The target is a bacterial acylphosphatase, and the binder is a nanobody of 114 residues.

Target sequence: MREPIRRRYFAKGSVQGVGYRIFALRAAEMLSVKGWVRNLPDGRTVEVVGEADNHTLRAFEGQLRVGPDGALVQILERVDPDEDELLSGFEIRP

Starting design: DVQLQESGGGLVQAGGSLRLSCAASGSISRFVAMGWWRQAPGKEREFVARIIYGESTLLADSVKGRFTISIDSAENTLALQMNRLKPEDTAVYYCFAFSPRIYWGQGTQVTVSS

Backbone model:
């Protein structure tokens, strides 16, 4: 059994209003990633938290860099996650 | 266009084994992940197992230690080896592939008699 790790990302570019959050949700469901995704108020950033084993997160991160058709992901920045938050599934947040 | 076809389902006594196969049109190396979900009568579809190109496998807790997921690159197939089968494993088993588009097979019935 591999220990899960948690990563937090900011996807920046033309990533809002293009189906990015649903894309992330689908990828998380198929890969079994816990976490969440939300649009930031700046209109050009999507915040994503993922928790899974390292290999699974590498695959998930690969999807986040591509995004759906119509998205332009210019940067995918990794930042420190909130380690205290309990995650039970993957959801879209306000 | 991707087509997935499951085979290997059937009727087996509790404690027995079955091996499911999923053949894909085109190379399976193009997928991010492949795996299996199942649906028992009157229940929602539930995750069984998935594999990320020989790097990572994940099995549901209910099948861990009894089922094994693998890829046969030479045959271009995904396999699910199911051992020590229980009546609770009775379901239609669906192969999936993720690319990020999601492809589903038509399903294969597995019935485990007590």
């Amino acid at each position: 059994m591999r220990e899960p790790i948690r990563r937090r990302y900011f996807a920046k570019g033309s990533v809002q209003g293009v189906g990015y959050r649903i894309f992330a949700l689908r990828a998380a469901e198929m890969l079994s990633v816990k976490g969440w995704v939300r649009n930031l108020p700046d209109g050009r950033t999507v915040e994503v938290v993922g928790e899974a084993d390292n290999h699974t997160l590498r695959a998930f991160e690969g999807q986040l860099r591509v995004g759906p058709d119509g998205a332009l992901v210019q940067i995918l920045e990794r930042v420190d996650p909130d380690e205290d938050e309990l995650l039970s599934g993957f959801e879209i947040r306000p | 266009d991707v087509q997935l076809q499951e085979s290997g389902g059937g009727l087996v006594q509790a404690g027995g084994s079955l091996r499911l196969s999923c053949a894909a049109s085109g190379s399976i190396s193009r997928f991010v992940a492949m795996g299996w979900w199942r649906q028992a009568p009157g229940k929602e579809r539930e995750f069984v197992a998935r594999i990320i190109y020989g790097e990572s496998t994940l099995l549901a807790d209910s099948v861990k230690g009894r089922f094994t997921i693998s890829i046969d690159s030479a045959e271009n197939t995904l396999a699910l080896q199911m051992n020590r089968l229980k009546p609770e494993d009775t379901a239609v088993y669906y192969c999936f592939a993720f690319s990020p588009r999601i492809y589903w097979g038509q399903g294969t019935q597995v019935t485990v008699s007590s």

Every structure and binding effect described here is a computational prediction, with nothing measured. Numbering runs sequentially along each chain, without an antibody numbering scheme.

The starting design sits mainly against the target's helices. From CDR3, F98 lies against target A27, M30, L31 and Q63, P100 against F23, and I102 against R26 and M30. Binder F96 and framework W104 also meet target M30. From CDR2, I52 rests on target L31 and T56, while R50 hydrogen-bonds to T56 and the L31 backbone. Binder E55 and S56 hydrogen-bond to target H55 and D53, respectively. Each round edits the best design so far, the incumbent.

Is V to Y at position 32 expected to enhance or reduce affinity? It is expected to reduce it greatly. This CDR1 valine only grazes target L31, A59 and Q63, and with tyrosine the complex has no dependable pose. A light contact need not mean spare room, and the ring may not fit.

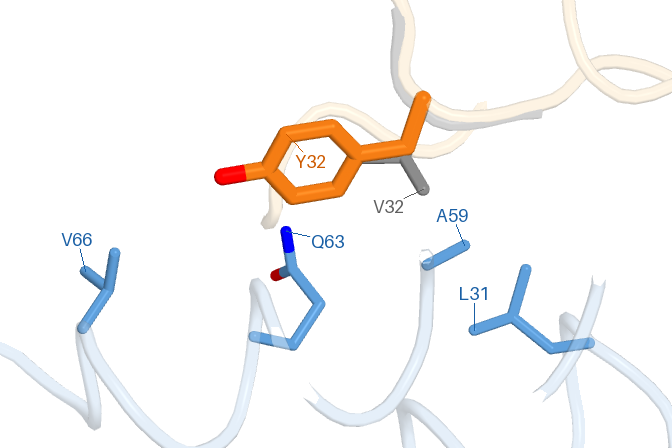
V to Y at position 32, laid onto the earlier pose near target L31, A59 and Q63, with the old side chain gray, the new one orange and target residues blue. Throughout, dashed lines are the polar contacts of just the one model drawn; some don't hold up in repeat predictions, and the text doesn't count them.

Can you tell me whether R to N at position 50 loses or gains affinity? It is predicted to lose a great deal. The arginine hydrogen-bonds to target T56 and the L31 backbone, whereas the variant cannot be placed reliably. Asparagine can form such bonds too, but is probably too short to reach.

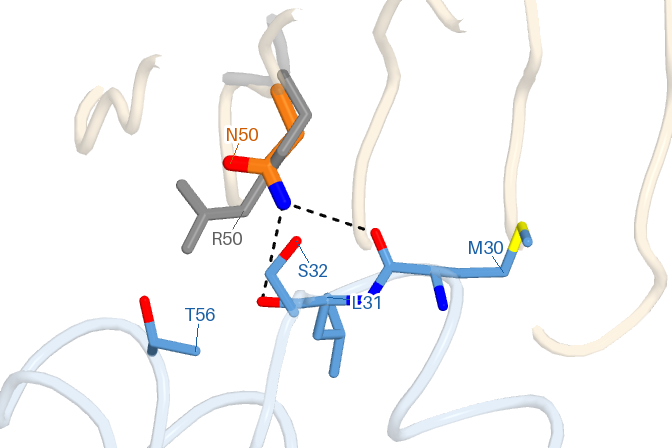
R to N at position 50, with target L31 and T56.

Would S to L at position 56, together with P to L at position 100, mature affinity? No, predicted affinity erodes sharply. The serine bonds to target D53 and the proline lies on target F23, but the double variant finds no convincing pose. Leucine cannot supply the serine's hydrogen bond, though either edit could be responsible.

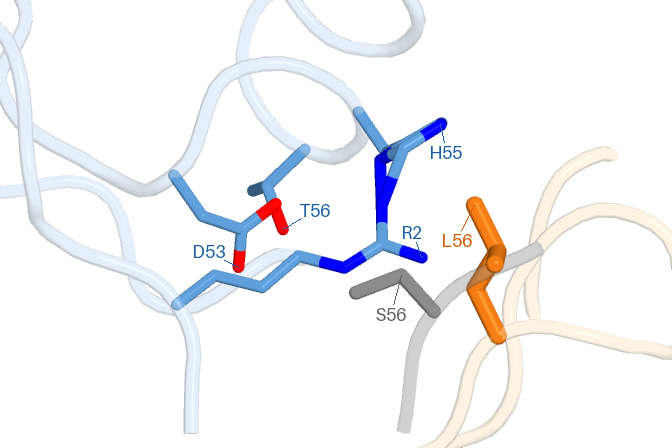
S to L at position 56, with target D53, H55 and T56.

Should we expect I to P at position 102 to raise or lower affinity? We should expect it to fall steeply. Isoleucine covers target R26 and M30, and with proline the binding mode becomes uncertain. Proline offers less reach and no backbone NH, so it may disturb both the packing and the base of CDR3.

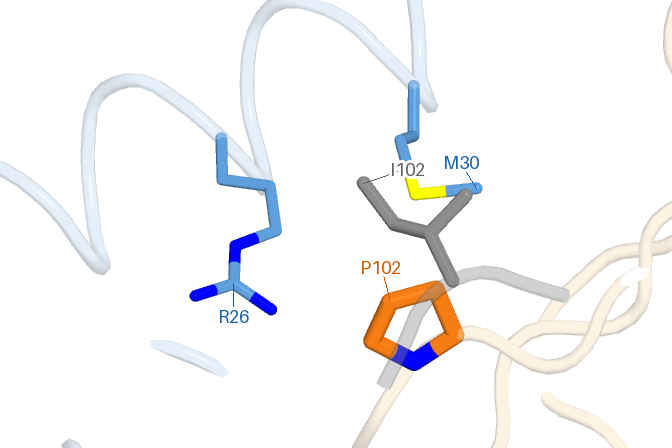
I to P at position 102, with target R26 and M30.

Does V to Q at position 32 gain or lose against the incumbent? It loses heavily in predicted affinity. The valine's light touch on target L31, A59 and Q63 gives way to an unresolved pose. Glutamine and tyrosine are both longer and more polar than valine, which suggests that this spot suits something compact and nonpolar.

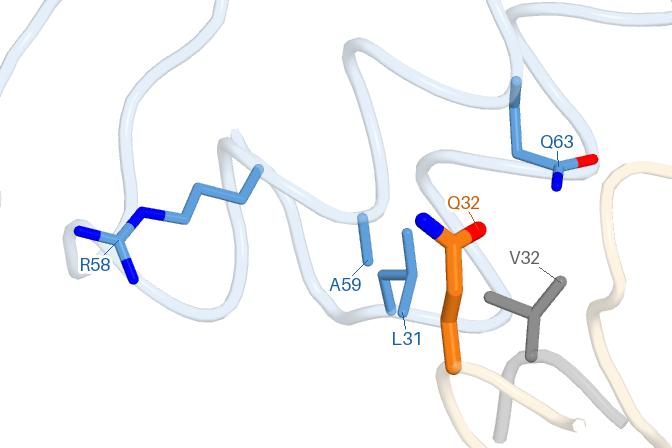
V to Q at position 32, with target L31, A59 and Q63.

Would F to A at position 96 count as affinity-maturing? No, it erodes computed affinity. The phenylalanine presses against target M30, and the alanine variant has no trustworthy placement. Aromatic rings pair well with methionine, and a lone methyl group probably leaves a gap.

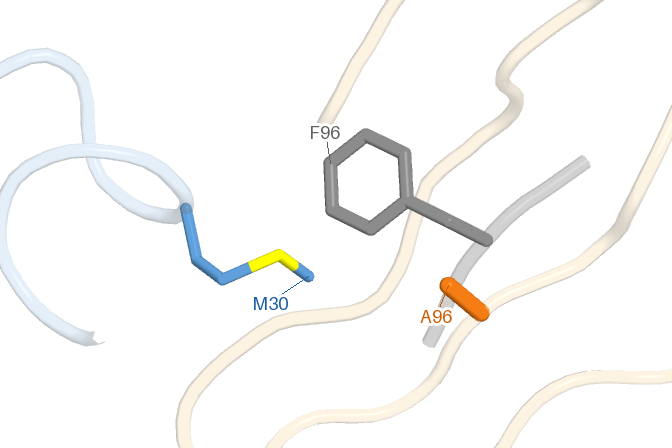
F to A at position 96, with target M30.

Is F to L at position 98 expected to strengthen or weaken binding? It is expected to do neither, so the incumbent stays. Leucine keeps target L31 and Q63 but gives up A27 and M30. Elsewhere, binder P100 reaches target V66 and binder R101 forms a salt bridge with target D69, while binder S56 loses its bond to D53. These gains and losses may roughly cancel.

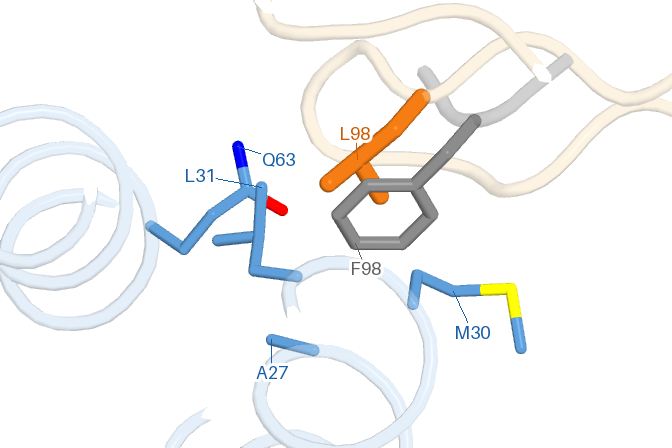
F to L at position 98, with target A27, M30, L31 and Q63.

What about L to G at position 58 with I to L at position 102: a loss or a gain? The prediction is a large loss. Binder L58 only brushes target S32, I102 rests on target R26 and M30, and the variant has no settled pose. Glycine may loosen the strand, or leucine's different branching may fit poorly; the pair cannot tell us which.

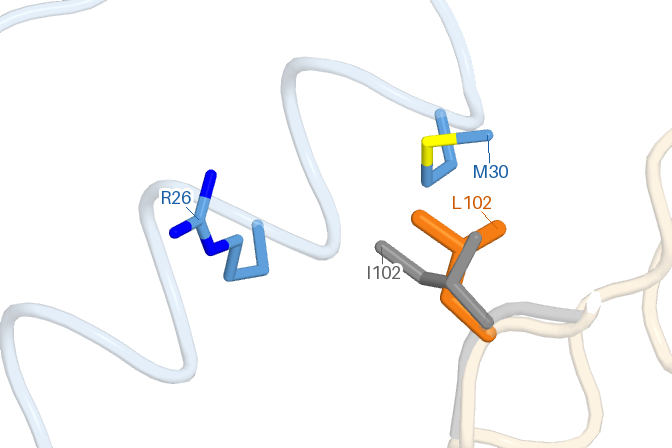
I to L at position 102, laid onto the earlier pose beside target R26 and M30.

Would S to H at position 56, with S to N at position 99, mature affinity? Yes, predicted affinity improves, and this variant becomes the incumbent. At binder position 56, the serine's bond to target D53 is replaced by both a hydrogen bond and packing with target H55, a combination that suits a polar ring. Position 99 has no lasting target contact before or after. The histidine is the more visible explanation, but neither edit is tested alone.

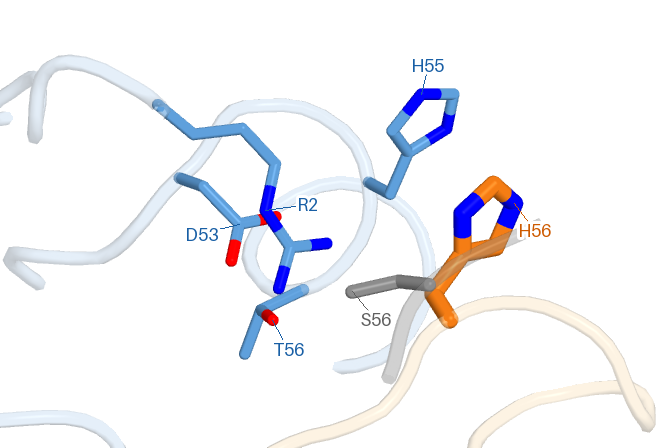
S to H at position 56, with target D53 and H55.

Is L to D at position 58 expected to enhance or reduce affinity? It is expected to do neither, and is not kept. Where leucine skims target S32, aspartate forms a salt bridge with target R2 but also sits near the negative D53. Binder R50 trades target T56 for S32 and the M30 backbone, and binder I102 loses target R26. Repulsion and rearrangement plausibly offset the new bridge.

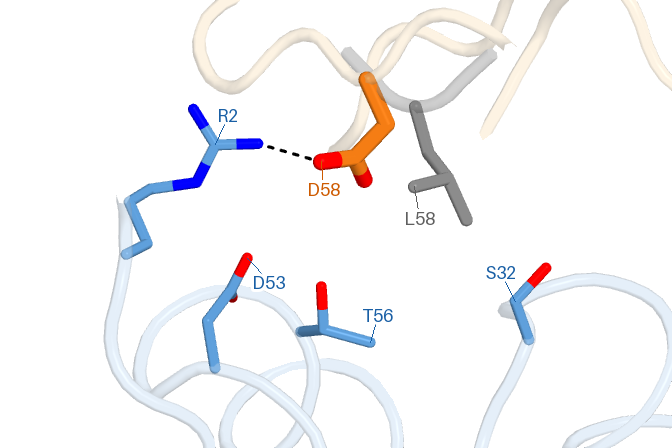
L to D at position 58, with target R2, S32 and D53.

Does F to P at position 98 lose or gain affinity? It is predicted to lose a lot. The ring spans target A27, M30, L31 and Q63, while proline yields no credible pose. Since leucine is tolerated, the likely need is for hydrophobic reach and a suitable backbone shape, more than for an aromatic ring.

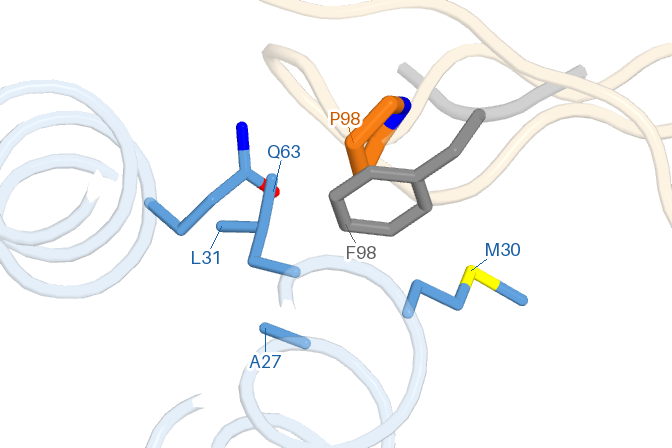
F to P at position 98, with target A27, M30, L31 and Q63.

Is V to P at position 32, with Y to W at position 53, a maturing change? No, modelled affinity drops sharply. Binder Y53 lies on target A59, which V32 also grazes, and the variant cannot be positioned with confidence. Proline could distort CDR1 or tryptophan could crowd the helix, and we cannot separate the two.

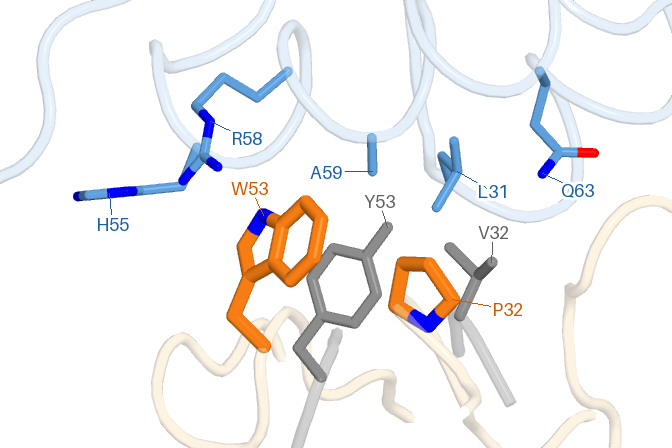
V to P at position 32 and Y to W at position 53, with target L31, A59 and Q63.

Do we expect G to L at position 54 to help or hurt affinity? We expect it to help, and the edit joins the incumbent. Neither residue at this CDR2 position keeps a contact with the target, so contacts do not explain the gain. Replacing glycine might stiffen the loop, but that is conjecture.

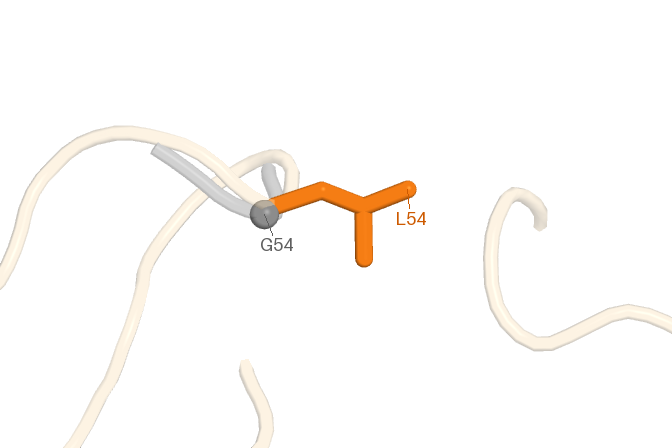
G to L at position 54, with no target residue close enough to draw.

Can you say whether Y to I at position 53, with F to M at position 96, loses or gains? It loses greatly in predicted affinity. The binder's rings meet target A59 and M30, respectively, and without them no reliable pose emerges. Both replacements are hydrophobic, so shape may matter at one site or both.

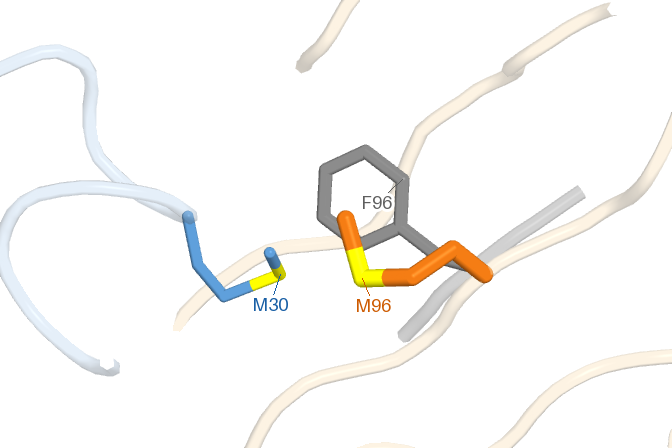
F to M at position 96, with target M30.

Would R to K at position 30 mature affinity? No, predicted affinity stays about flat, and the arginine remains. Neither side chain at this CDR1 position holds on to the target, and the charge is unchanged, so little effect seems reasonable.

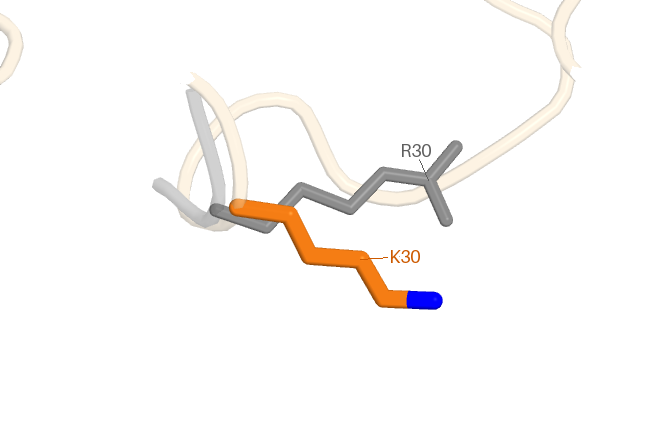
R to K at position 30, with no target residue near enough to show.

Is F to W at position 96, with I to Y at position 102, expected to enhance or reduce affinity? It is expected to reduce it greatly. Both original residues lie on target M30, with I102 also on R26, and the variant's placement is unclear. Two larger side chains may overcrowd the methionine, although one alone might be enough.

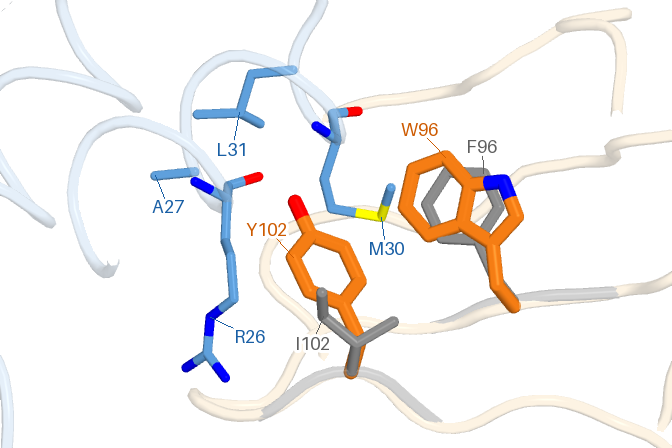
F to W at position 96 and I to Y at position 102, laid onto the earlier pose near target R26 and M30.

Does H to D at position 56 gain or lose against the incumbent? It loses predicted affinity. Aspartate still rests against target H55 and adds a salt bridge with target R2, but it drops the hydrogen bond to H55 and approaches target D53. As at binder position 58, the neighboring negative charge probably undercuts the bridge.

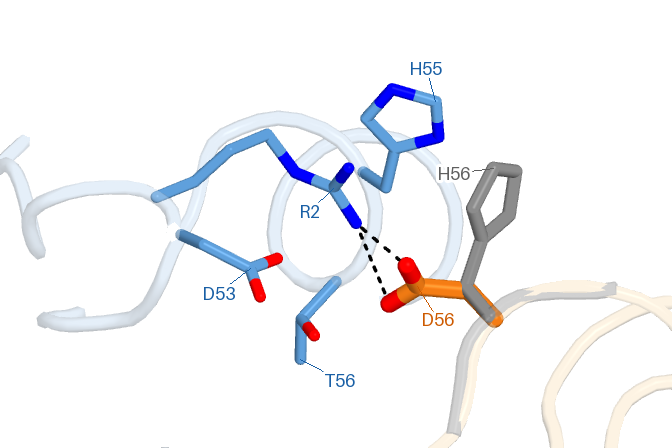
H to D at position 56, with target R2, D53 and H55.

Would P to I at position 100 be affinity-maturing? Yes, computed affinity rises greatly, giving a new incumbent. Proline meets only target F23, whereas isoleucine covers F23 and V66 and makes a backbone hydrogen bond to target Q63. Binder N99 now bonds to Q63 as well, and binder R101 forms a salt bridge with target D69. Removing proline frees a backbone NH and probably lets CDR3 settle closer. Leucine would free it too, but was tried only alongside an edit at position 56.

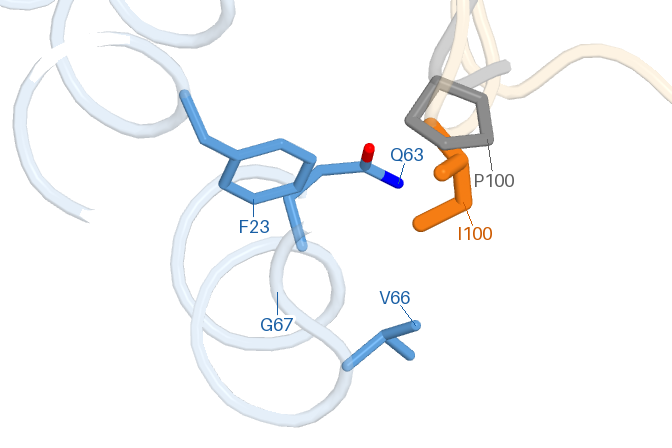
P to I at position 100, with target F23, Q63 and V66.

Should H to L at position 56, with I to Y at position 102, raise or lower affinity? It is predicted to lower it steeply. The histidine bonds to and rests on target H55, the isoleucine covers target R26 and M30, and the variant has no secure pose. A lost hydrogen bond or added bulk could each explain this, since neither replacement is tested alone.

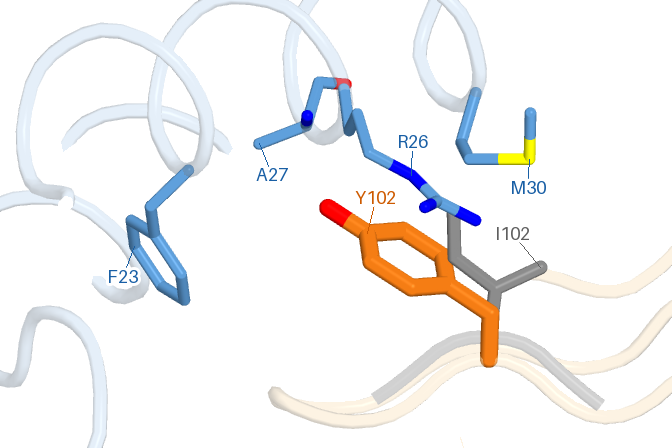
I to Y at position 102, with target F23, R26 and M30.

The best design overall carries G to L at position 54, S to H at position 56, S to N at position 99 and P to I at position 100. It is predicted to bind far better than the start, with a confidently modelled interface.

Final design: DVQLQESGGGLVQAGGSLRLSCAASGSISRFVAMGWWRQAPGKEREFVARIIYLEHTLLADSVKGRFTISIDSAENTLALQMNRLKPEDTAVYYCFAFNIRIYWGQGTQVTVSS

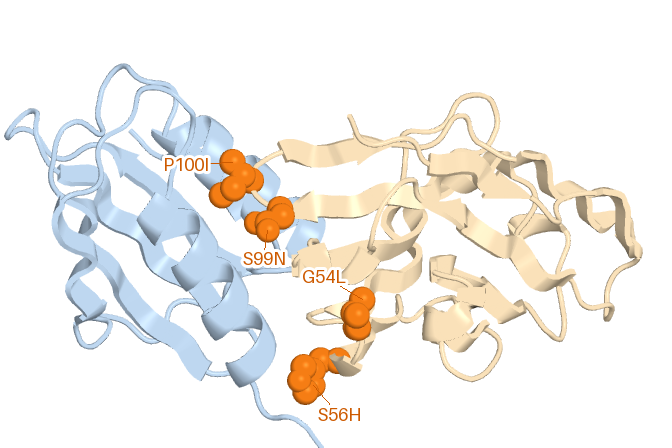
The whole final complex, with the target pale blue, the binder pale orange and the side chains that differ from the start as orange spheres.

So what does this target want? The predictions favor close hydrophobic cover for its helices. Binder W37, F96, F98, I102 and W104 surround target M30, with leucine also tolerated at position 98. They favor isoleucine at binder position 100 against target F23 and V66, accompanied by polar links from N99 to target Q63 and from R101 to target D69.

Around target L31, T56 and A59, they favor a compact V32 and the long hydrogen-bonding reach of R50, with I52 and Y53 completing the binder's packing. At binder position 56 they favor histidine over aspartate against target H55, and at position 54 leucine over glycine, for reasons the contacts leave open.

They disfavor longer polar side chains at binder position 32, shortening at 50 or 96, proline at 98 or 102, and enlarging 96 and 102 together. An aspartate placed near target R2 brings no predicted benefit, probably because target D53 lies so close.